Client: The target is UPF0102 protein X474_05150, from Desulfarculaceae.

Target sequence: MAGRIPQKRGTLAEKWVAAQLIKAGYTIEATNRRLGGGEIDIICLDGPVLVFLEVKSRSRNQYGLPEEAVDQHKRARLINAATAYLAQREGPVPLCRFDVAAVQMEQGRPQALRLIKDAFRPGD

Starting minibinder sequence: DFDLFGRMSASLSEEDAEEIMEMAADMLREENGGADIVARMTRREDPNGDAYYRVRFYSASDARRARR

Backbone model:
Amino acid sequence: MAGRIPQKRGTLAEKWVAAQLIKAGYTIEATNRRLGGGEIDIICLDGPVLVFLEVKSRSRNQYGLPEEAVDQHKRARLINAATAYLAQREGPVPLCRFDVAAVQMEQGRPQALRLIKDAFRPGD
Amino acid sequence: DFDLFGRMSASLSEEDAEEIMEMAADMLREENGGADIVARMTRREDPNGDAYYRVRFYSASDARRARR
């Protein structure tokens, strides 16, 4: 039996998004960083802008997944994680942005990407 | 006439970085009519000593003509 340990949801989607970002000229600075009580899926550079990117796979009506994901709580966790990341990062503090990558999945495969730039800002 | 560079931090495992590189190469091949796109990854260090992977995607025919 091939007993693979299940990875976190969106691992294929995250790698697929990272590949799209490489093609688009982004630099991948980190993935799956856990800090500050949260997790950031992808940290990348869009030229001089440091981007904290959340990857969301579009799931159908769930088997066992709640539909009421609370964006407000996830946003707070991302902001906390990003703040901790910036505290560790060397050099001048860059302009920062929080983006969402919406990935349309079909039959377990990524099909389309919608990148929502500047999806939210901390303290706005 | 295709030559593209990318960069990934070595905070990614080499296995994950290679997988991402190969996915990007497959996308580029498909977008370029099935062209023979070569992908290469080299581990490097920045001036702060932080390791990263530099990736390069180029057409095999362009590489022969444009290699200099």
């Amino acid at each position: 039996m091939a007993g693979r340990i299940p990875q976190k949801r969106g691992t294929l989607a995250e790698k697929w998004v990272a590949a799209q970002l490489i093609k688009a000229g982004y630099t991948i600075e980190a993935t799956n960083r856990r800090l500050g009580g949260g997790e950031i899926d992808i940290i990348c550079l869009d030229g001089p802008v440091l981007v904290f990117l959340e990857v969301k796979s579009r799931s159908r009506n769930q088997y066992g997944l709640p539909e009421e994901a609370v964006d407000q709580h996830k946003r707070a966790r991302l902001i906390n994680a990003a703040t901790a990341y910036l505290a560790q990062r060397e050099g001048p503090v860059p302009l920062c942005r929080f983006d969402v990558a919406a990935v349309q999945m079909e039959q377990g495969r990524p099909q389309a990407l919608r990148l929502i730039k500047d999806a939210f800002r901390p303290g706005d | 006439d295709f030559d593209l560079f990318g960069r990934m931090s070595a905070s990614l495992s080499e296995e994950d970085a290679e997988e991402i590189m190969e996915m990007a190469a497959d996308m580029l091949r498909e977008e370029n009519g099935g062209a023979d796109i070569v992908a290469r990854m080299t581990r490097r260090e920045d001036p702060n000593g932080d390791a990263y992977y530099r990736v390069r995607f180029y057409s095999a025919s362009d590489a022969r003509r444009a290699r200099r």

Consultant: All the structures and binding effects discussed here come from computation, not from measurement.

Client: The first step gives the binder methionine in place of Gly6, leucine in place of Arg7 and tyrosine in place of Glu19. What happens?

Consultant: Predicted affinity falls sharply. In the starting binder, Arg7 lies against target Thr27 and pairs its backbone with target Ile28, Glu19 forms a salt bridge with target Lys15, and Gly6 grazes target Ile22. Tyrosine cannot keep that charge pair, which may matter, but the variant has no reliable pose to inspect. The starting design remains the parent sequence, on which new changes are made.

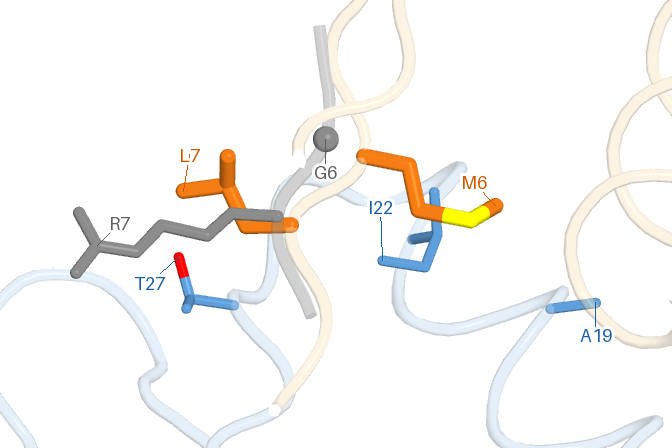
Leucine in place of Arg7 and methionine in place of Gly6, overlaid on the earlier pose, with old side chains gray, new ones orange, and target Ala19, Ile22 and Thr27 blue. Throughout, dashed lines are the polar contacts of just the one model drawn; a bond that most other predictions lack is treated as absent in the text.

Client: What about tyrosine in place of Met27 and serine in place of Leu28?

Consultant: The calculation strongly disfavors them. Binder Met27 reaches across Trp16, Ala19, Gln20 and Lys23 on the target helix, while binder Leu28 rests against that same lysine. A rigid ring and a small polar group plausibly fit this surface poorly, though the variant cannot be placed with confidence.

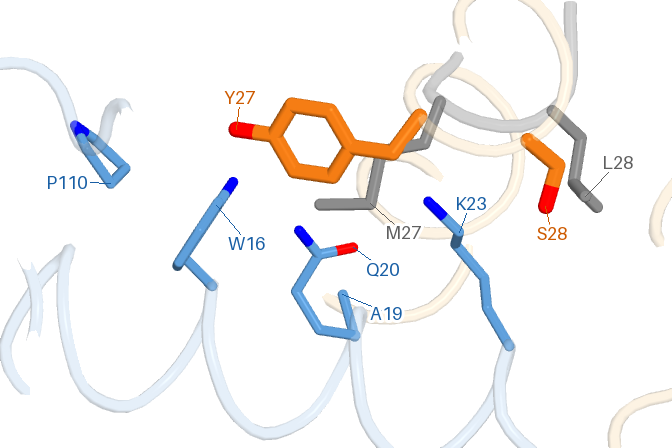
Tyrosine in place of Met27 and serine in place of Leu28, with target Trp16, Ala19, Gln20 and Lys23.

Client: And proline in place of Ser9, lysine in place of Glu19 and glycine in place of Ala24?

Consultant: That variant is predicted to bind worse. Binder Ser9 hydrogen-bonds to the backbones of target Ile28 and Glu29; proline, lacking an amide hydrogen, touches that strand but makes neither bond. The new lysine meets target Lys15 without a salt bridge, and glycine loses most of the packing against target Ala19. Any of these losses could contribute.

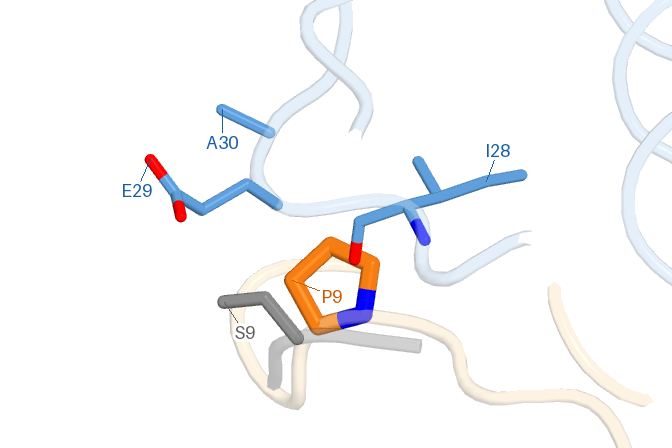
Proline in place of Ser9, with target Ile28, Glu29 and Ala30.

Client: How do arginine in place of Leu4 and asparagine in place of Leu12 fare?

Consultant: The modelled interaction gets weaker. From a binder loop, Leu12 covers target Ile28, Ala30 and Thr31, whereas asparagine only brushes target Gln7. Arg4 finds no lasting partner. The binder shifts, gaining some contacts but losing the salt bridge from its Glu31 to target Lys23, so a nonpolar residue at position 12 may help seat it.

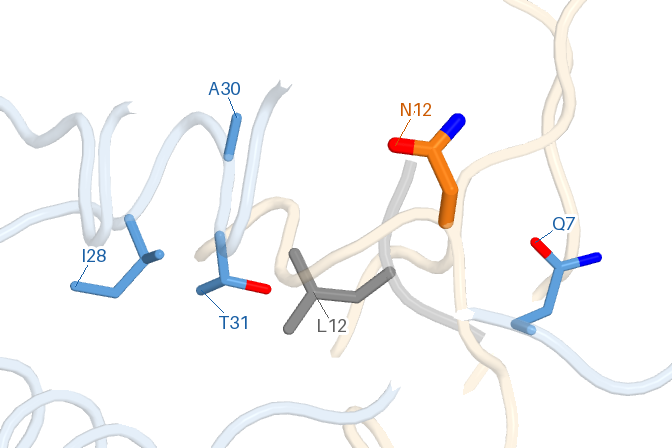
Asparagine in place of Leu12, with target Gln7, Ile28, Ala30 and Thr31.

Client: Next comes glutamate in place of Asp16, tyrosine in place of Ile20 and tryptophan in place of Glu31.

Consultant: The predicted effect is strongly negative, and no dependable pose emerges. In the parent sequence, Asp16 and Glu31 pair with target Lys15 and Lys23 respectively, and Ile20 fits against target Lys15, Ala18 and Ala19. Tyrosine may crowd that closely packed spot, and tryptophan removes a complementary charge.

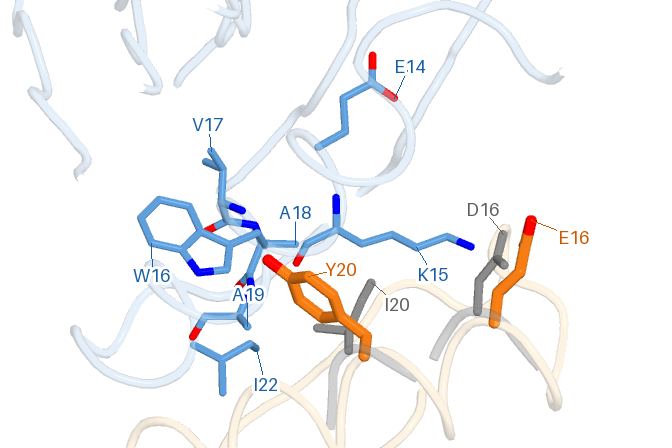
Tyrosine in place of Ile20 and glutamate in place of Asp16, overlaid on the earlier pose, with target Lys15, Ala18 and Ala19.

Client: What does leucine in place of Ser11 do, together with tyrosine in place of Leu12?

Consultant: Predicted affinity falls a long way. Tyrosine keeps the contact with target Thr31 but loses Ile28 and Ala30, suggesting that it fits the patch less well than leucine. Binder position 11 stays peripheral, skimming target Arg33 instead of Glu29 and Ala30.

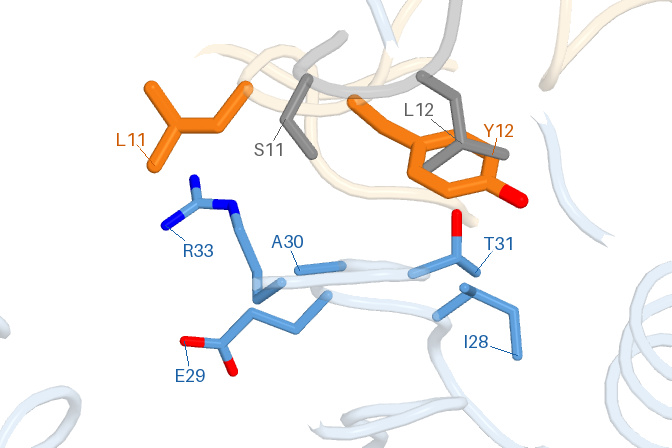
Tyrosine in place of Leu12 and leucine in place of Ser11, with target Ile28, Ala30, Thr31 and Arg33.

Client: Suppose phenylalanine goes in place of both Met8 and Ile20.

Consultant: The binder is predicted to bind far worse. Its Met8 normally touches target Ile22 and Ile28, and its Ile20 sits against the target helix. Two rings may be too bulky there despite being hydrophobic, but there is no trustworthy pose to confirm it.

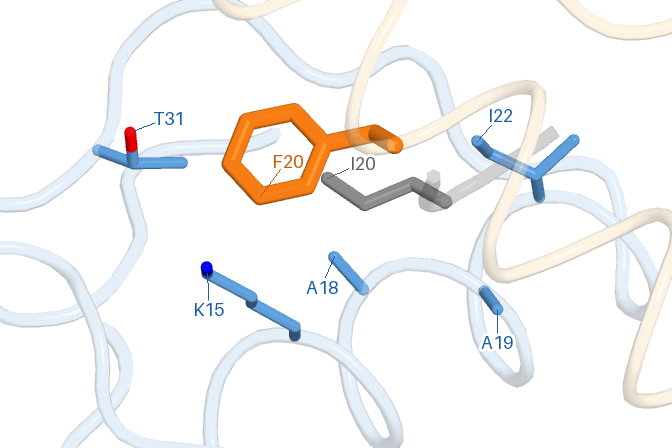
Phenylalanine in place of Ile20, with target Lys15, Ala18, Ala19 and Ile22.

Client: And lysine in place of Ile20, with leucine in place of Met27?

Consultant: This step is heavily disfavored by the calculation, and the binder's placement is uncertain. Lysine would bring positive charge to a nonpolar contact beside target Lys15, while leucine may lack methionine's reach from target Trp16 to Lys23.

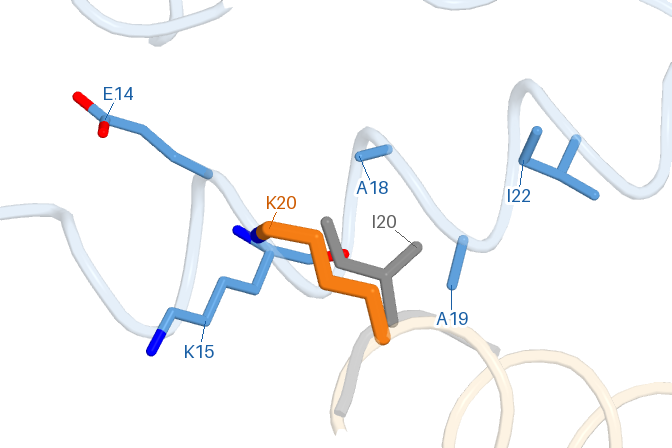
Lysine in place of Ile20, overlaid on the earlier pose, with target Lys15, Ala18 and Ala19.

Client: What follows from tyrosine in place of Glu19 and serine in place of both Ala24 and Glu31?

Consultant: The modelled interaction gets much weaker, with no convincing pose. The binder gives up glutamates that pair with target Lys15 and Lys23, and puts a hydroxyl where its alanine meets target Ala19. Poorer charge matching is a likely contributor.

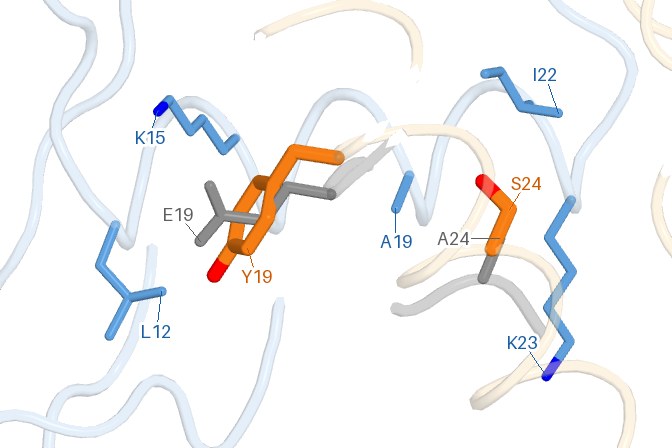
Tyrosine in place of Glu19 and serine in place of Ala24, with target Lys15, Ala19 and Lys23.

Client: How about arginine in place of Ser11, phenylalanine in place of Leu12 and aspartate in place of Met27?

Consultant: The predicted effect is large and negative. Arginine lands near target Arg89, a like charge, while phenylalanine keeps leucine's partners and adds target Glu29. Aspartate hydrogen-bonds to target Trp16 and Gln20, but of methionine's packing only that on Lys23 survives. The new bonds apparently cannot offset the combined costs.

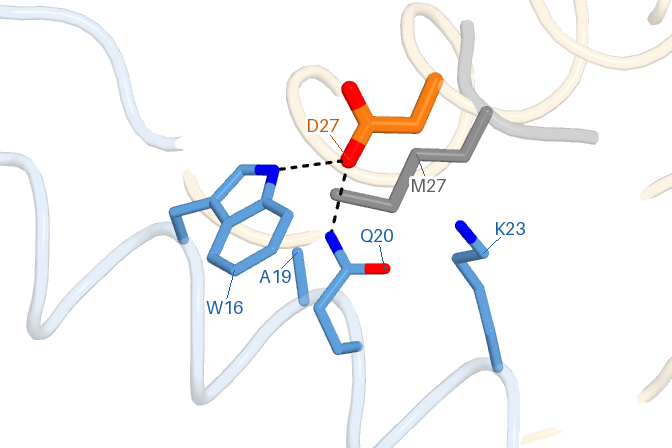
Aspartate in place of Met27, with target Trp16, Ala19, Gln20 and Lys23.

Client: What about methionine in place of Ile20 and valine in place of Met27?

Consultant: Predicted affinity falls steeply. Binder residue 20 leaves target Lys15, Ala18 and Ala19 for Ile28 and Thr31 on the strand. The short valine holds target Trp16 and Ala19 but misses Gln20 and Lys23. Both changes stay hydrophobic, so shape and reach seem to matter too.

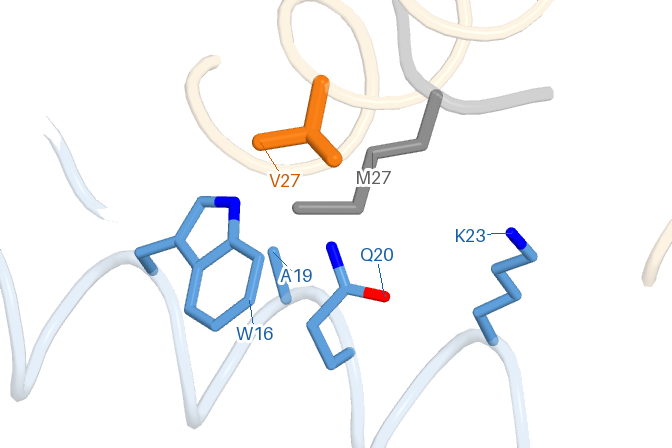
Valine in place of Met27, with target Trp16, Ala19, Gln20 and Lys23.

Client: And proline in place of Ser11, alanine in place of Glu22 and valine in place of Ala35?

Consultant: That combination is predicted to bind much worse. Proline leans on target Arg33, where serine skims Glu29 and Ala30, and binder Ser9 stops packing against target Glu29. Binder positions 22 and 35 make no persistent contact before or after. The contacts do not explain so large a drop.

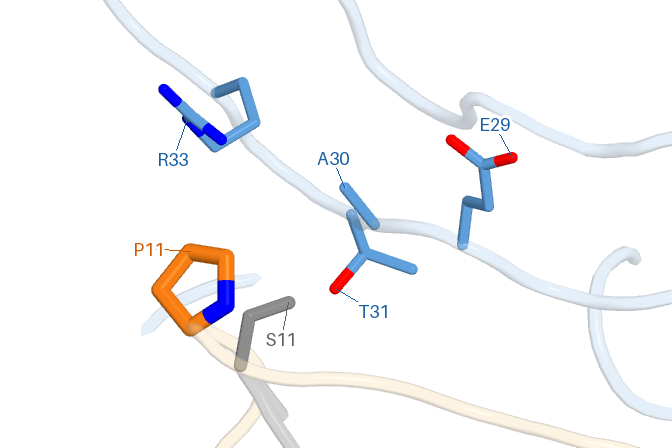
Proline in place of Ser11, with target Glu29, Ala30 and Arg33.

Client: What happens with arginine in place of Asp50 and leucine in place of Val55?

Consultant: Predicted affinity rises. Both lie in the binder's third strand. Asp50 has no stable partner, whereas arginine forms a salt bridge with target Glu90. Val55 hardly reaches target Ile22, and the longer leucine packs against it. Either could account for the gain, and both join the parent sequence.

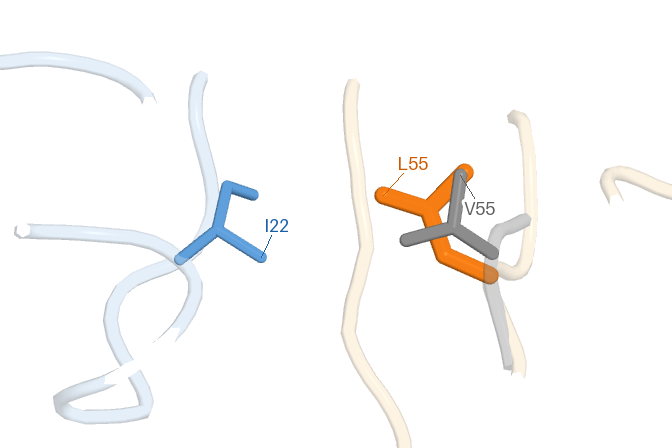
Leucine in place of Val55, with target Ile22.

Client: From there, what about phenylalanine in place of Glu19 and glutamine in place of Ile20?

Consultant: The pair is strongly disfavored by the calculation, leaving no reliable pose. Phenylalanine cannot form the salt bridge with target Lys15, and glutamine brings a polar amide to the methyl groups of target Ala18 and Ala19. Both are plausible costs.

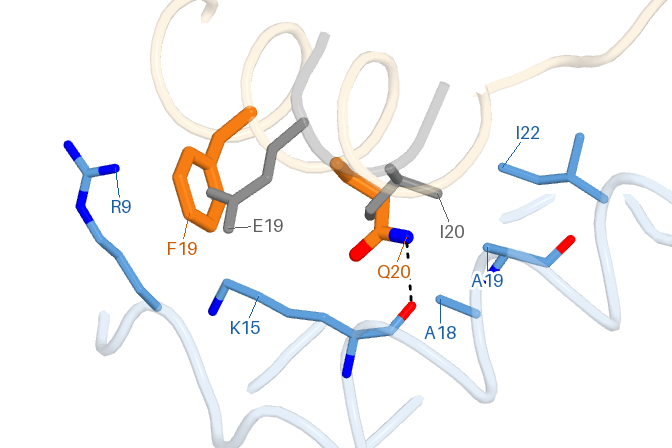
Glutamine in place of Ile20 and phenylalanine in place of Glu19, with target Arg9, Lys15, Ala18 and Ala19.

Client: And histidine in place of Leu4, valine in place of Leu12 and leucine in place of Met23?

Consultant: The modelled interaction gets stronger. Where Leu4 only grazes target Lys23, histidine rests against it and hydrogen-bonds to the backbone of target Ile22. Binder Asp16 also gains a salt bridge with target Arg9. Yet Val12 touches the target strand only lightly, and Leu23 keeps target Lys15 but loses Trp16. The polar gains may outweigh the lost packing, though no single change can take the credit. All three enter the parent sequence.

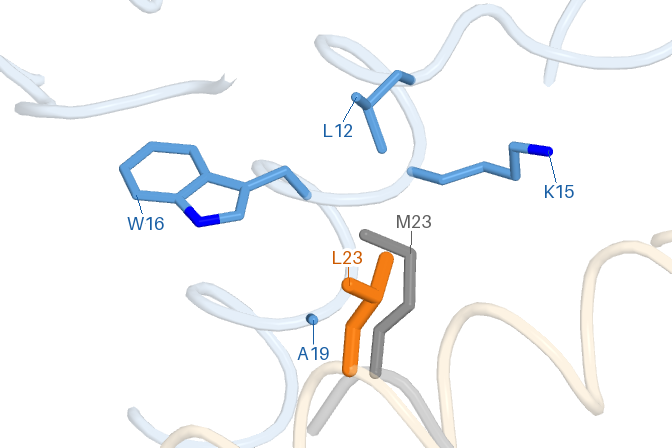
Leucine in place of Met23, with target Lys15, Trp16 and Ala19.

Client: How do isoleucine in place of Met8 and proline in place of Ser13 compare?

Consultant: Predicted affinity is essentially unchanged. Isoleucine adds target Ile22 to the contact with Ile28, and proline settles against target Gln7 and Arg9, which serine merely brushes. Meanwhile binder His4 loses its packing on target Lys23. These effects may cancel, and neither change is kept.

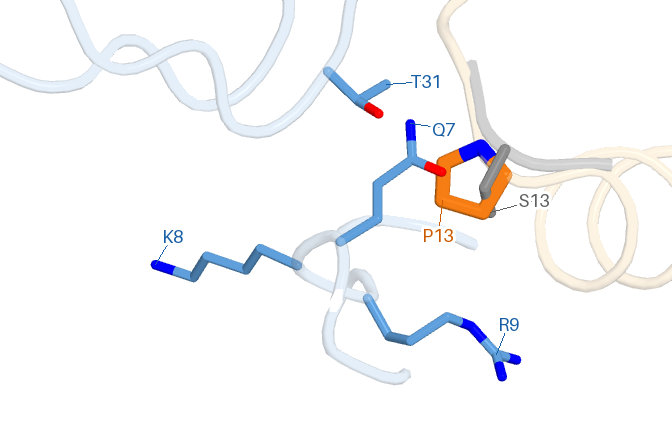
Proline in place of Ser13, with target Gln7, Lys8 and Arg9.

Client: What about proline in place of Phe2 and glutamate in place of Asp26?

Consultant: The predicted effect is negative. Neither position steadily touches the target in either form, but binder His4 loses its hold on target Ile22 and Lys23. Proline may disturb the strand that carries the histidine, which would make the effect indirect.

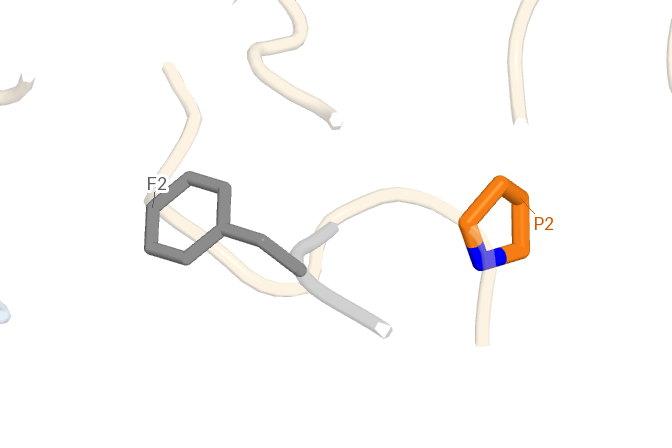
Proline in place of Phe2, with the old binder overlaid on the new pose and no target residue near enough to draw.

Client: And serine in place of Glu19, phenylalanine in place of Met27 and methionine in place of Glu31?

Consultant: This variant is predicted to bind far worse. Serine drops the salt bridges to target Arg9 and Lys15, and methionine touches target Lys23 without pairing with its charge. Phenylalanine covers target Trp16, Ala19 and Gln20 but not Lys23. Binder Asp16 also lets go of target Arg9, so lost charge pairing is a likely part of the cause.

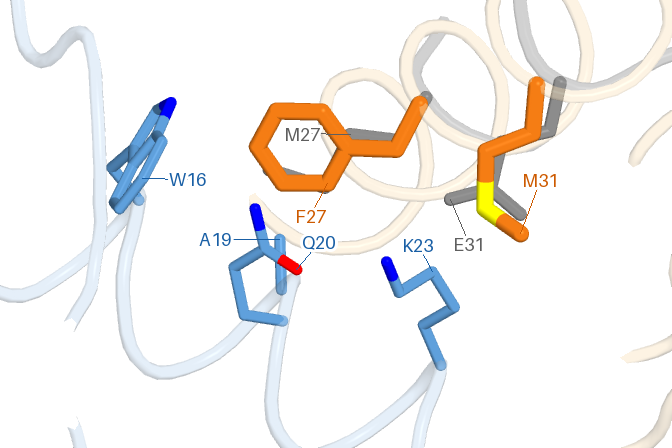
Phenylalanine in place of Met27 and methionine in place of Glu31, with target Trp16, Ala19, Gln20 and Lys23.

Client: What comes of glutamate in place of His4, valine in place of Ser9 and glutamine in place of Leu28?

Consultant: The modelled interaction gets much weaker. Glutamate loses histidine's contacts with target Ile22 and Lys23. Valine preserves backbone pairing with target Ile28 but, having no hydroxyl, loses the bond to the Glu29 backbone. Glutamine trades packing on target Lys23 for a hydrogen bond. Gains elsewhere, including a salt bridge from binder Arg50 to target Glu29, seem not to compensate.

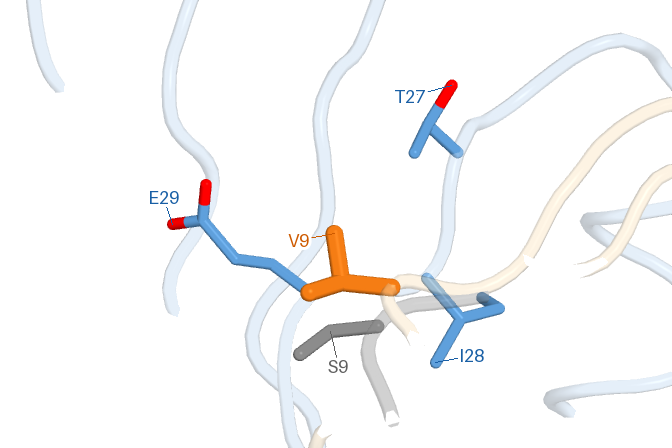
Valine in place of Ser9, with target Thr27, Ile28 and Glu29.

Client: Which design comes out best overall?

Consultant: It is the parent sequence carrying His4, Val12, Leu23, Arg50 and Leu55. It is predicted to bind better than the start, with a confidently modelled interface, although the salt bridge from its Arg50 to target Glu90 does not persist there.

Final sequence: DFDHFGRMSASVSEEDAEEIMELAADMLREENGGADIVARMTRREDPNGRAYYRLRFYSASDARRARR

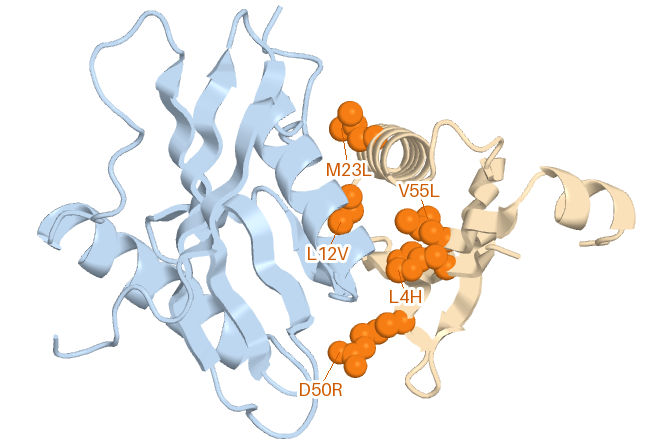
The whole final complex, with the target pale blue, the binder pale orange and side chains that differ from the start as orange spheres.

Client: So what does this target want from a binder?

Consultant: The predictions favor a binder strand whose positions 7 and 9 pair with the backbone of target Ile28, with Ser9 also bonding to target Glu29. Alongside it they favor a helix presenting nonpolar Ile20, small Ala24, flexible Met27 and Leu28 to the target helix. Acidic residues flank that core: binder Asp16 and Glu19 meet target Arg9 and Lys15, and binder Glu31 meets target Lys23. Around target Ile22, the favored binder offers Leu55 and Phe57 for packing and His4 for a hydrogen bond.

The predictions argue against removing those acids, putting proline in the pairing strand, using aromatic or polar residues at binder positions 12 and 20, or replacing Met27. Because every step combines changes, these preferences are inferred from the overall pattern rather than established one residue at a time.